Student: The target is an aminoglycoside-resistance protein from Salmonella enterica, and the binder is an 83-residue minibinder.

Target sequence: MNQRNRTGHCVTDNPNSGNQYTAKGERAERLFTPAPVAQLLKALRYPLDLWQSTADVQGDEYHIVLTLARIWYTLSTGRFTSKDAAADWLLPQLPEDYAATLRAAQREYLGLEQQDWHILLPAVVRFVDFAKAHIPTQFT

Starting binder: MSEAEERIREKYYRKFDALLGKAAREGMEVEEVLSILSEINAEMRRELMEKAGLSPEEAEEVTAEVAEGAIAYAFMFYDDDEQ

Predicted complex (target, then binder):
């Protein structure tokens, strides 16, 4: 007669059996929207353990300083931002010696000035030590 | 790793880096990069269970470590201030 009788008839008496398996989009949205706070915290603090000595910093000075500002911003605010915006947020909160180092890194990153990082390296190491001591250990 | 394998690895490393640079120039913020990586990570987890036979717990453990690395990478290397 017609082929719709299998679909139009009461083919399932168990309306609940399908709900537990209709997780369309759950995989991506679940990982994205509820990214585990502990996993994010570990990822943000991991670079702090990479930069322990002058040798770890040398050659990547302004990159490291700006990454620290970005990490500091996110752990302090719970939000994400760019390296430049993170530097802008952090600059007014730093003692002047450390602010000078961050400003130098920001200006190099923006292409506004080339710095002599060999000369600035001791200041960068002090900035790294200061940041490691003051960056939150948890989200605030 | 052989010299041929290293050459292929370096080639595709440069391509991935260039793609992220392009995404930054097109205005993609780091949060969206992380969202895309999370989608890829979830697909990898499914493939590990379906094709490599890992349990859900084993697949989750492996892919959680990859996600941690991807987040750290983005904070160190994604320059969403590019023009």
């Amino acid at each position: 007669m017609n082929q719709r009788n299998r679909t139009g008839h009461c083919v399932t008496d168990n309306p609940n059996s399908g709900n537990q398996y209709t997780a369309k989009g759950e995989r991506a949205e679940r990982l994205f929207t509820p990214a585990p706070v502990a996993q994010l915290l570990k990822a943000l603090r991991y670079p702090l353990d990479l930069w322990q000595s002058t040798a770890d910093v040398q050659g990547d000075e302004y990159h490291i300083v700006l990454t620290l500002a970005r990490i500091w911003y996110t752990l302090s605010t719970g939000r994400f931002t760019s390296k430049d915006a993170a530097a802008d947020w952090l600059l007014p909160q730093l003692p002047e010696d450390y602010a000078a180092t961050l400003r130098a890194a920001q200006r190099e990153y923006l292409g506004l000035e080339q710095q002599d990082w060999h000369i600035l390296l001791p200041a960068v190491v002090r900035f790294v030590d200061f940041a490691k001591a003051h960056i939150p250990t948890q989200f605030t | 790793m052989s010299e041929a394998e290293e050459r292929i690895r370096e080639k595709y490393y440069r391509k991935f880096d260039a793609l992220l640079g392009k995404a930054a120039r097109e205005g993609m913020e780091v949060e969206e990069v992380l969202s895309i990586l999370s989608e890829i990570n979830a697909e990898m987890r499914r493939e590990l269970m379906e094709k490599a036979g890992l349990s859900p717990e084993e697949a989750e453990e492996v892919t959680a470590e990859v996600a941690e690395g991807a987040i750290a990478y983005a904070f160190m290397f994604y320059d969403d201030d590019e023009q």

How does the starting design sit?

Tutor: All structures and effects on binding here are model predictions, with nothing measured. The binder's third helix does much of the work. Its Phe75 nestles among target Leu44, Arg70, Ile71, Thr74 and Phe80, while its Ile71 rests on target Leu40 and Ala43. Binder Glu31 and Leu34, in the second helix, lean on target Phe80. In the tail, binder Asp79 and Asp80 form salt bridges with target Lys83 and Arg70, respectively.

Each round edits the incumbent, the best binder so far, and is judged against it.

Student: What happens with arginine 45 to tyrosine, in the second helix?

Tutor: Arg45 has no lasting contact with the target. Computed binding goes down sharply, and no reliable pose emerges. The contacts don't explain why.

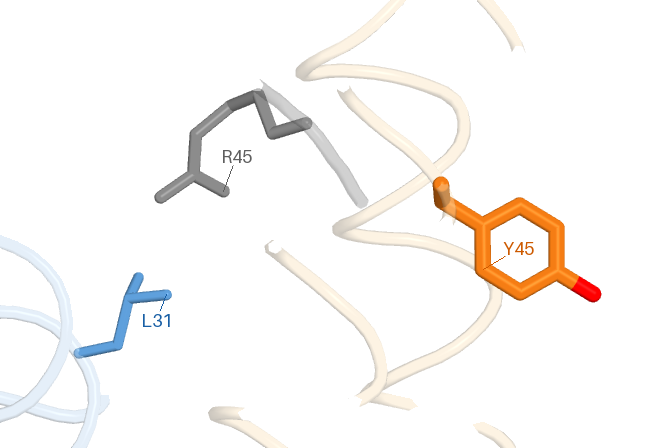
Arginine 45 to tyrosine near target Leu31, overlaid on the earlier pose, with the old side chain gray, the new one orange and the target blue. Dashes in these pictures mark polar contacts in a single prediction; the description keeps to bonds found in a majority of the models.

Student: And alanine 74 to glycine, in the third helix?

Tutor: Ala74 hydrogen-bonds through its backbone to target Arg70. The variant is expected to be a much weaker binder, with no dependable placement. Glycine could make that same bond, but its flexibility may loosen the helix.

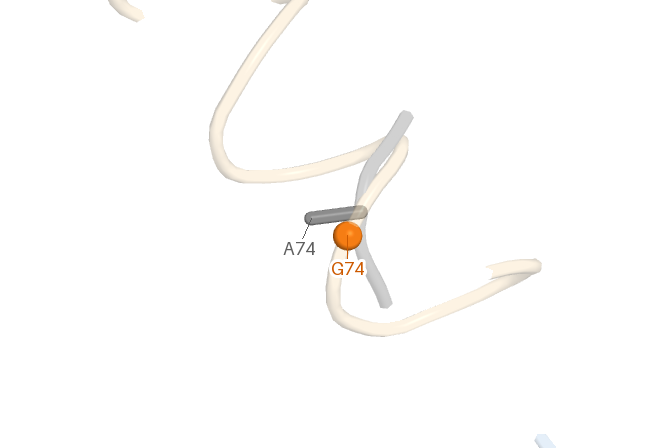
Alanine 74 to glycine on the earlier pose, with no target residue close enough to draw.

Student: What about asparagine 41 to serine with methionine 76 to isoleucine?

Tutor: Asn41, in the second helix, has no steady partner. Met76, in the third, lies against target Pro47 and Leu50, its backbone bonded to Lys83. The pair is predicted to destabilize the complex. Ser41 stays unengaged, Ile76 trades target Leu50 for Trp51, and the binder shifts, losing Ala74's hydrogen bond. That loss may matter, though neither edit can be singled out.

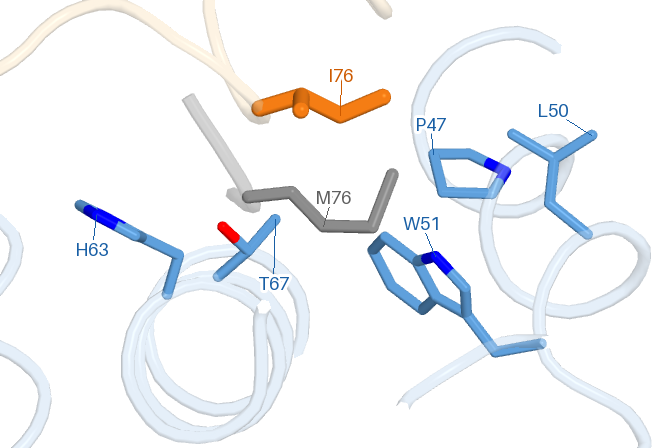
Methionine 76 to isoleucine beside target Pro47, Leu50 and Trp51.

Student: Glutamate 6 to methionine, plus asparagine 41 to glutamine?

Tutor: Like Asn41, Glu6 in the first helix makes no persistent contact. Computed binding goes down. The pose moves, Gln41 grazes target Gln39, and binder Met76 reaches target Thr67, none of which accounts for the drop.

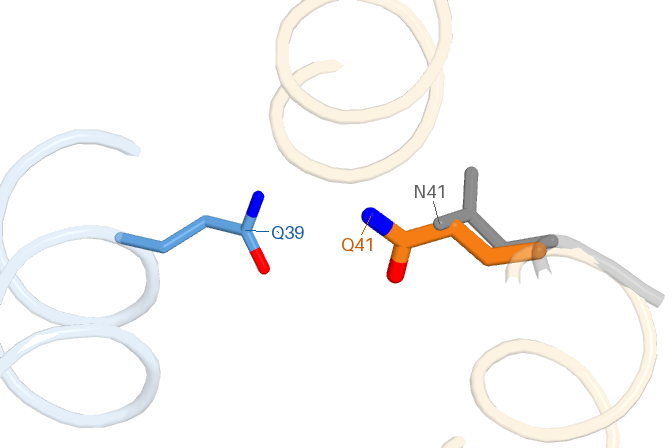
Asparagine 41 to glutamine near target Gln39, with the old binder overlaid on the new pose.

Student: How does phenylalanine 75 to tryptophan fare?

Tutor: Phe75 fills the largely hydrophobic pocket around target Leu44, Ile71 and Phe80. The edit is predicted to destabilize the complex severely, leaving the pose uncertain. The larger ring probably doesn't fit.

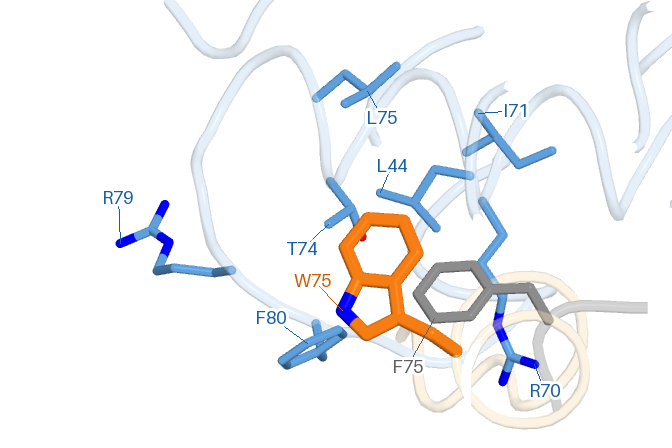
Phenylalanine 75 to tryptophan on the earlier pose, among target Leu44, Arg70, Ile71, Thr74 and Phe80.

Student: And serine 35 to phenylalanine with alanine 42 to isoleucine?

Tutor: Both sit in the second helix, where Ser35 has no regular partner and Ala42 brushes target Leu31. A much weaker binder is expected, and no trustworthy pose appears. Added bulk at either site might obstruct docking.

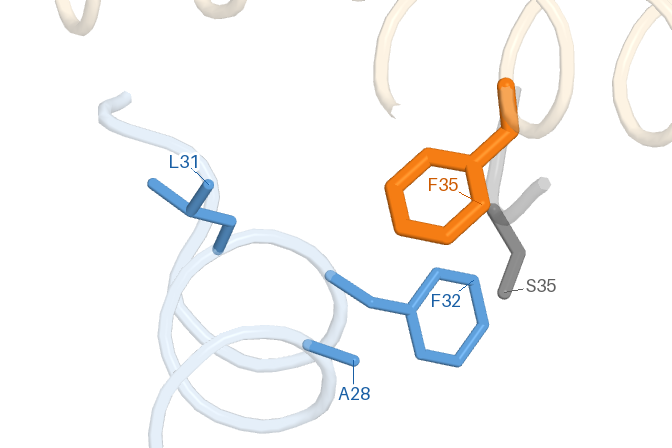
Serine 35 to phenylalanine on the earlier pose, near target Ala28, Leu31 and Phe32.

Student: What does tyrosine 78 to tryptophan do?

Tutor: Tyr78, in the tail, bonds through its backbone to target Arg70. Computed binding goes up sharply, and this becomes the incumbent. Trp78 itself only skims target Arg70 and Lys83, but the binder resettles. Its Leu20 and Ala23 replace Glu31 and Leu34 against target Phe80, its Gly27 backbone bonds to target Arg79, and its Asp81 loses a hydrogen bond to target Ser82. The benefit seems indirect, coming from a pose that recruits the first helix.

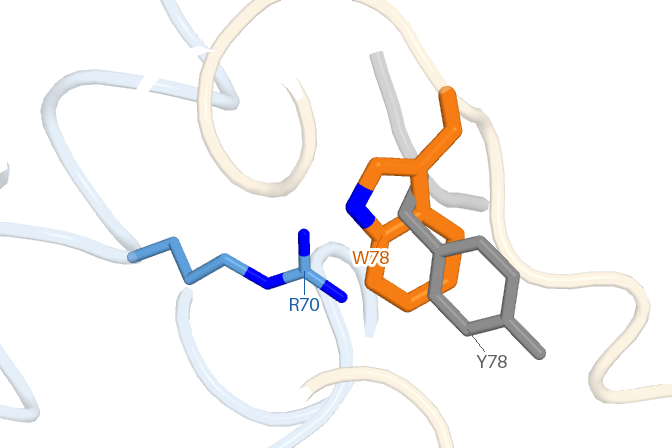
Tyrosine 78 to tryptophan beside target Arg70.

Student: Now leucine 37 to methionine with alanine 72 to tyrosine?

Tutor: Leu37, in the second helix, lightly touches target Pro36, Gln39 and Leu40; Ala72, in the third, grazes target Ala43 and Tyr46. Computed binding holds about level, so the incumbent stays. In a shifted pose, Met37 rests on target Pro36 and Gln39, and Tyr72 on target Tyr46, Pro47 and Leu50. Extra contact apparently need not bring a net gain.

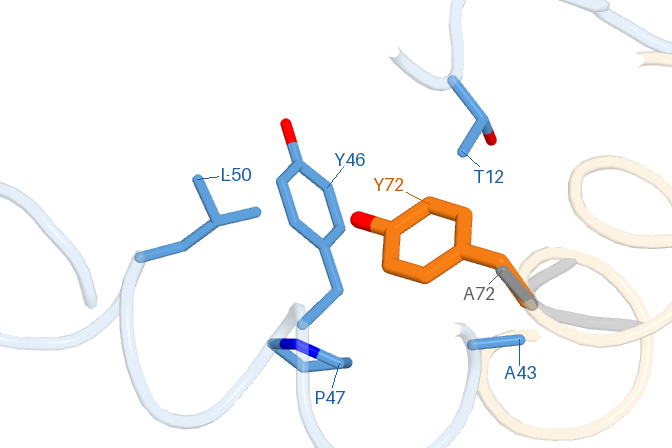
Alanine 72 to tyrosine near target Tyr46, Pro47 and Leu50, with the old binder overlaid on the new pose.

Student: Alanine 24 to phenylalanine, together with glutamate 31 to proline?

Tutor: Ala24, in the first helix, just reaches target Arg70, Phe80, Thr81 and Ser82. Glu31 now only brushes target Gly78. These edits are predicted to destabilize the complex greatly, with no settled pose. Proline could distort the second helix, or the ring could crowd the interface.

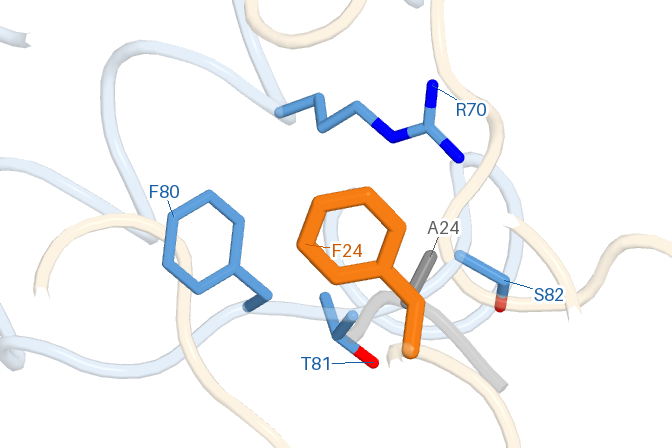
Alanine 24 to phenylalanine on the earlier pose, by target Arg70, Phe80, Thr81 and Ser82.

Student: What of glutamate 68 to arginine and phenylalanine 75 to lysine?

Tutor: Glu68, in the third helix, forms a salt bridge with target Lys42. Phe75 occupies its pocket, with a backbone bond to target Thr67. Computed binding goes far down, and the placement is unreliable. Both edits are plausible causes: one sets like charges together, and the other puts a charge in a greasy pocket.

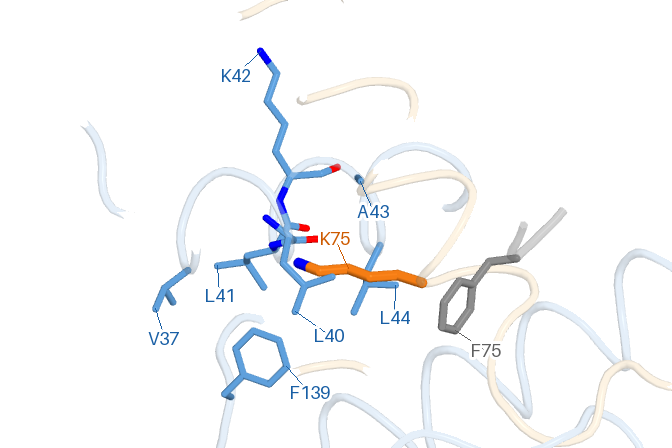
Phenylalanine 75 to lysine on the earlier pose, near target Leu40, Ala43 and Leu44.

Student: And glutamate 31 to phenylalanine with glutamate 60 to leucine?

Tutor: Glu31 skims target Gly78, while Glu60, in the third helix, leans on target Pro34. This variant is expected to be a far weaker binder, without a credible pose. Those light contacts offer no clear explanation.

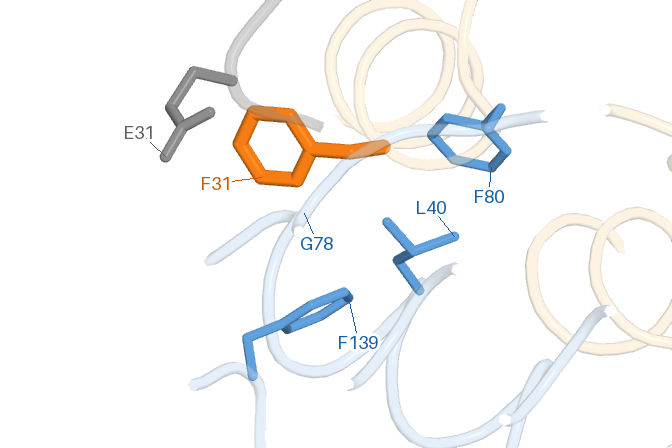
Glutamate 31 to phenylalanine on the earlier pose, near target Leu40, Gly78, Phe80 and Phe139.

Student: What about alanine 24 to phenylalanine alone?

Tutor: Ala24 sits at the edge of the target loop carrying Phe80. Computed binding goes down steeply, with no convincing pose. The ring is enough to cause the loss, perhaps because it lacks room in this arrangement.

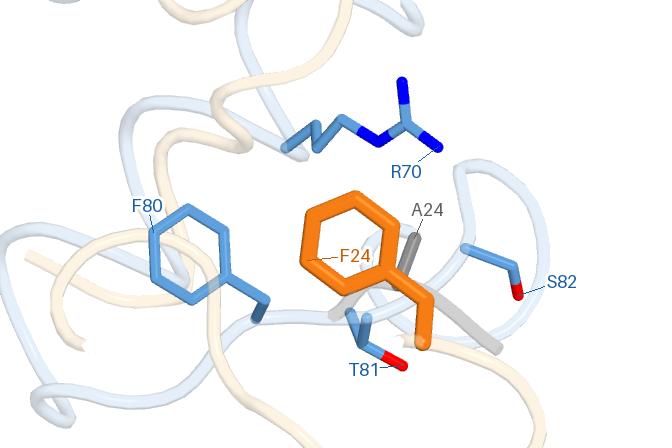
Alanine 24 to phenylalanine alone, overlaid on the earlier pose by target Arg70 and Phe80.

Student: Suppose alanine 24 to phenylalanine comes with tryptophan 78 to isoleucine?

Tutor: Ala24 and Trp78 both lightly touch target Arg70, and Trp78 also grazes target Lys83. A much weaker binder is expected, its position unresolved. Shrinking residue 78 does not appear to accommodate the ring.

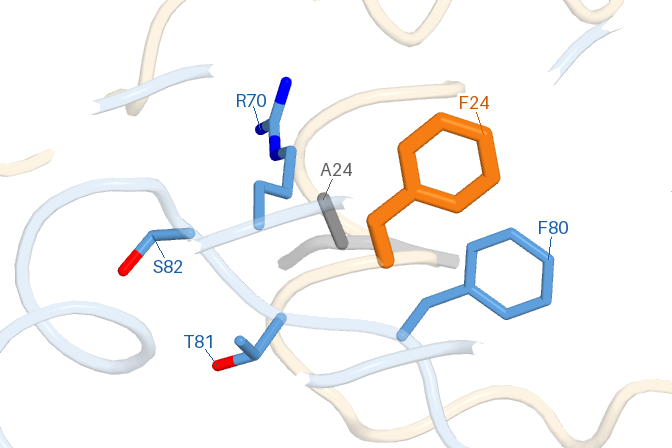
Alanine 24 to phenylalanine on the earlier pose, near target Arg70 and Ser82.

Student: And alanine 24 to phenylalanine with leucine 37 to methionine?

Tutor: Ala24 borders target Phe80, and Leu37 brushes the target helix bearing Pro36. The combination is predicted to destabilize the complex badly, with no firm pose. Met37 presumably does nothing to relieve the ring.

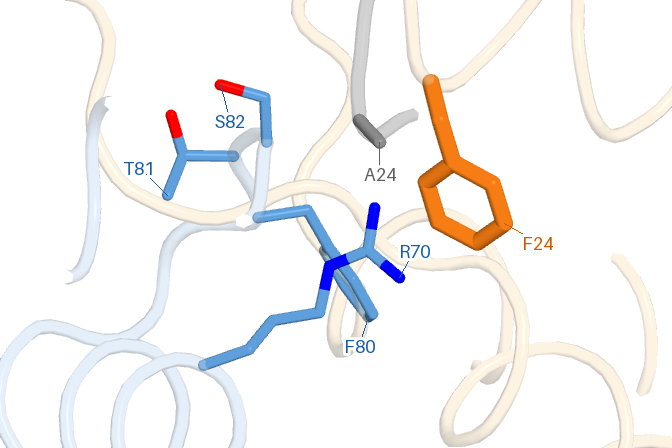
Alanine 24 to phenylalanine on the earlier pose, near target Phe80 and Thr81.

Student: How about alanine 24 to phenylalanine with glutamate 29 to serine?

Tutor: Ala24 has only its glancing contacts, while Glu29, in the loop after the first helix, lies against target Arg79 in a salt bridge. The pair is predicted to stabilize the complex, and becomes the incumbent. The pose shifts, and Phe24 settles on target Arg70, Phe80 and Thr81, while Ser29 grazes target Gly78, Arg79 and Phe80. Binder Val30 meets target Leu40, and the backbones of binder Phe75 and Trp78 bond to target Arg70. Giving up the salt bridge may free the binder to seat the ring. Whether serine would help alone is unknown.

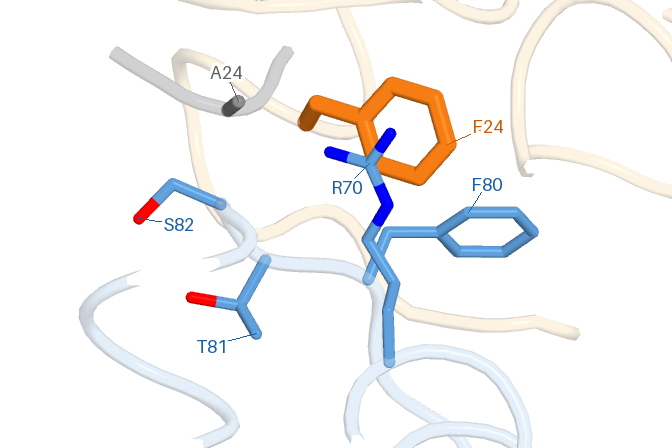
Alanine 24 to phenylalanine among target Arg70, Phe80, Thr81 and Ser82.

Student: On that background, what do leucine 37 to methionine and alanine 72 to tyrosine do?

Tutor: Leu37 now rests on target Pro36, and Ala72 on target Ala43. Computed binding is essentially unchanged, and the incumbent stands. Met37 adds target Gln39, and Tyr72 reaches target Tyr46, Pro47 and Leu50. However, the pose moves and binder Met76 leaves target Pro47, so gains and losses may cancel.

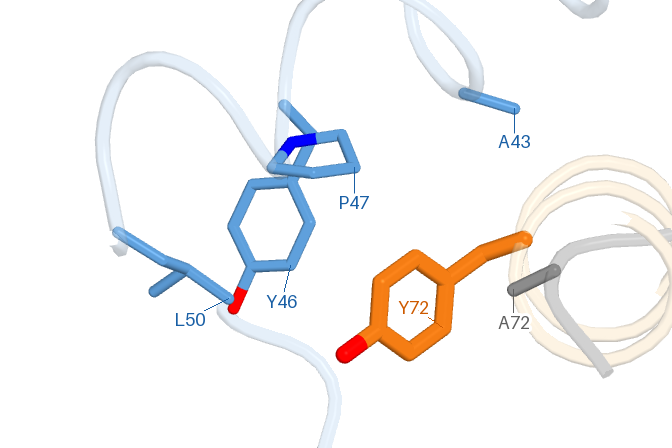
Alanine 72 to tyrosine beside target Ala43, Tyr46, Pro47 and Leu50.

Student: Glutamate 31 to tyrosine, plus tyrosine 73 to serine?

Tutor: Glu31 still skims target Gly78, and Tyr73, in the third helix, has no stable target contact. Computed binding goes down heavily, and no pose is dependable. Position 31 may tolerate rings poorly, but it is never edited alone.

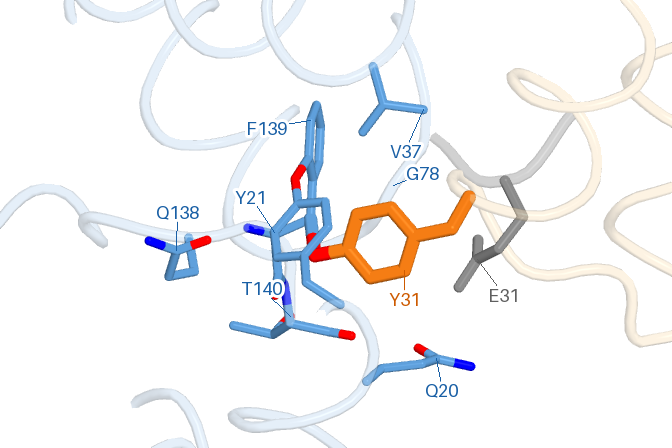
Glutamate 31 to tyrosine on the earlier pose, near target Val37, Gly78 and Phe139.

Student: And serine 29 to alanine with glutamate 68 to valine?

Tutor: Ser29 brushes target Gly78, Arg79 and Phe80, while Glu68 lies against target Gln39 and Lys42. The result is expected to be a far weaker binder, with no reliable pose. Valine removes a complementary charge and suits helices less well, though losing the serine could also matter.

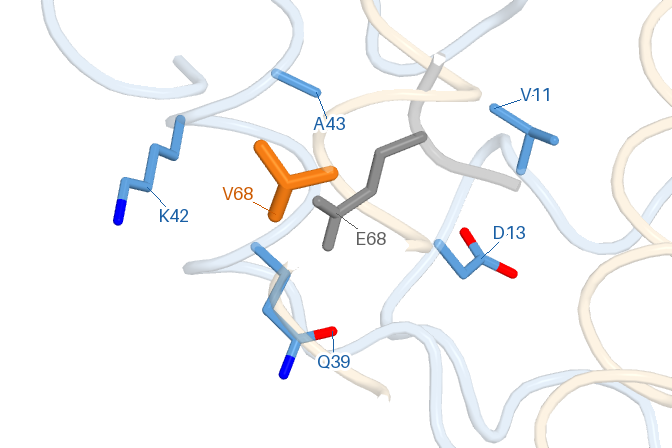
Glutamate 68 to valine on the earlier pose, near target Gln39, Lys42 and Ala43.

Student: Which design comes out best overall?

Tutor: The one carrying tyrosine 78 to tryptophan, alanine 24 to phenylalanine and glutamate 29 to serine. It is expected to be a much stronger binder than the start, and its interface is modelled with confidence.

Final binder: MSEAEERIREKYYRKFDALLGKAFREGMSVEEVLSILSEINAEMRRELMEKAGLSPEEAEEVTAEVAEGAIAYAFMFWDDDEQ

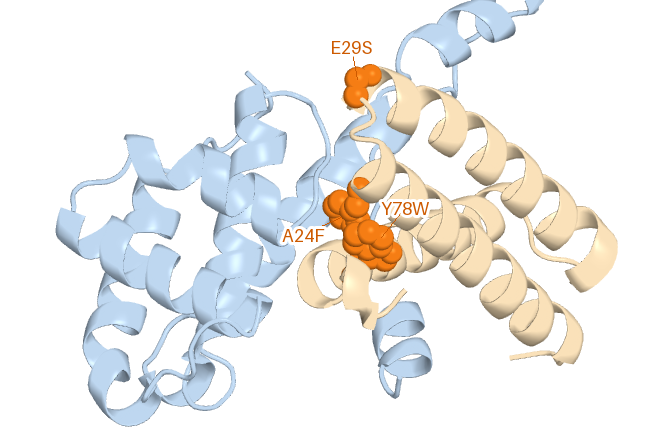
The whole final complex, with the target pale blue, the binder pale orange and side chains differing from the start as orange spheres.

Student: So what does this target want from a binder?

Tutor: The predictions favor hydrophobic cover for target Phe80, from binder Leu20, Ala23, Phe24, Val30 and Val33, and a phenylalanine at binder position 75 in the adjoining pocket. Binder Leu34 and Ile71 cover target Leu40, and Met76 lies on target Pro47 and Trp51. Around these, backbone hydrogen bonds engage target Arg70 and the loop from Gly78 to Phe80, while the binder's acidic Glu68 and Asp79 face target Lys42 and Lys83.

In the binder, they favor tryptophan at 78, and phenylalanine at 24 only when paired with serine at 29. They disfavor tryptophan at 75, glycine at 74 and tyrosine at 45. Replacing Glu31 or Glu68 also looks risky, although that evidence comes only from paired edits.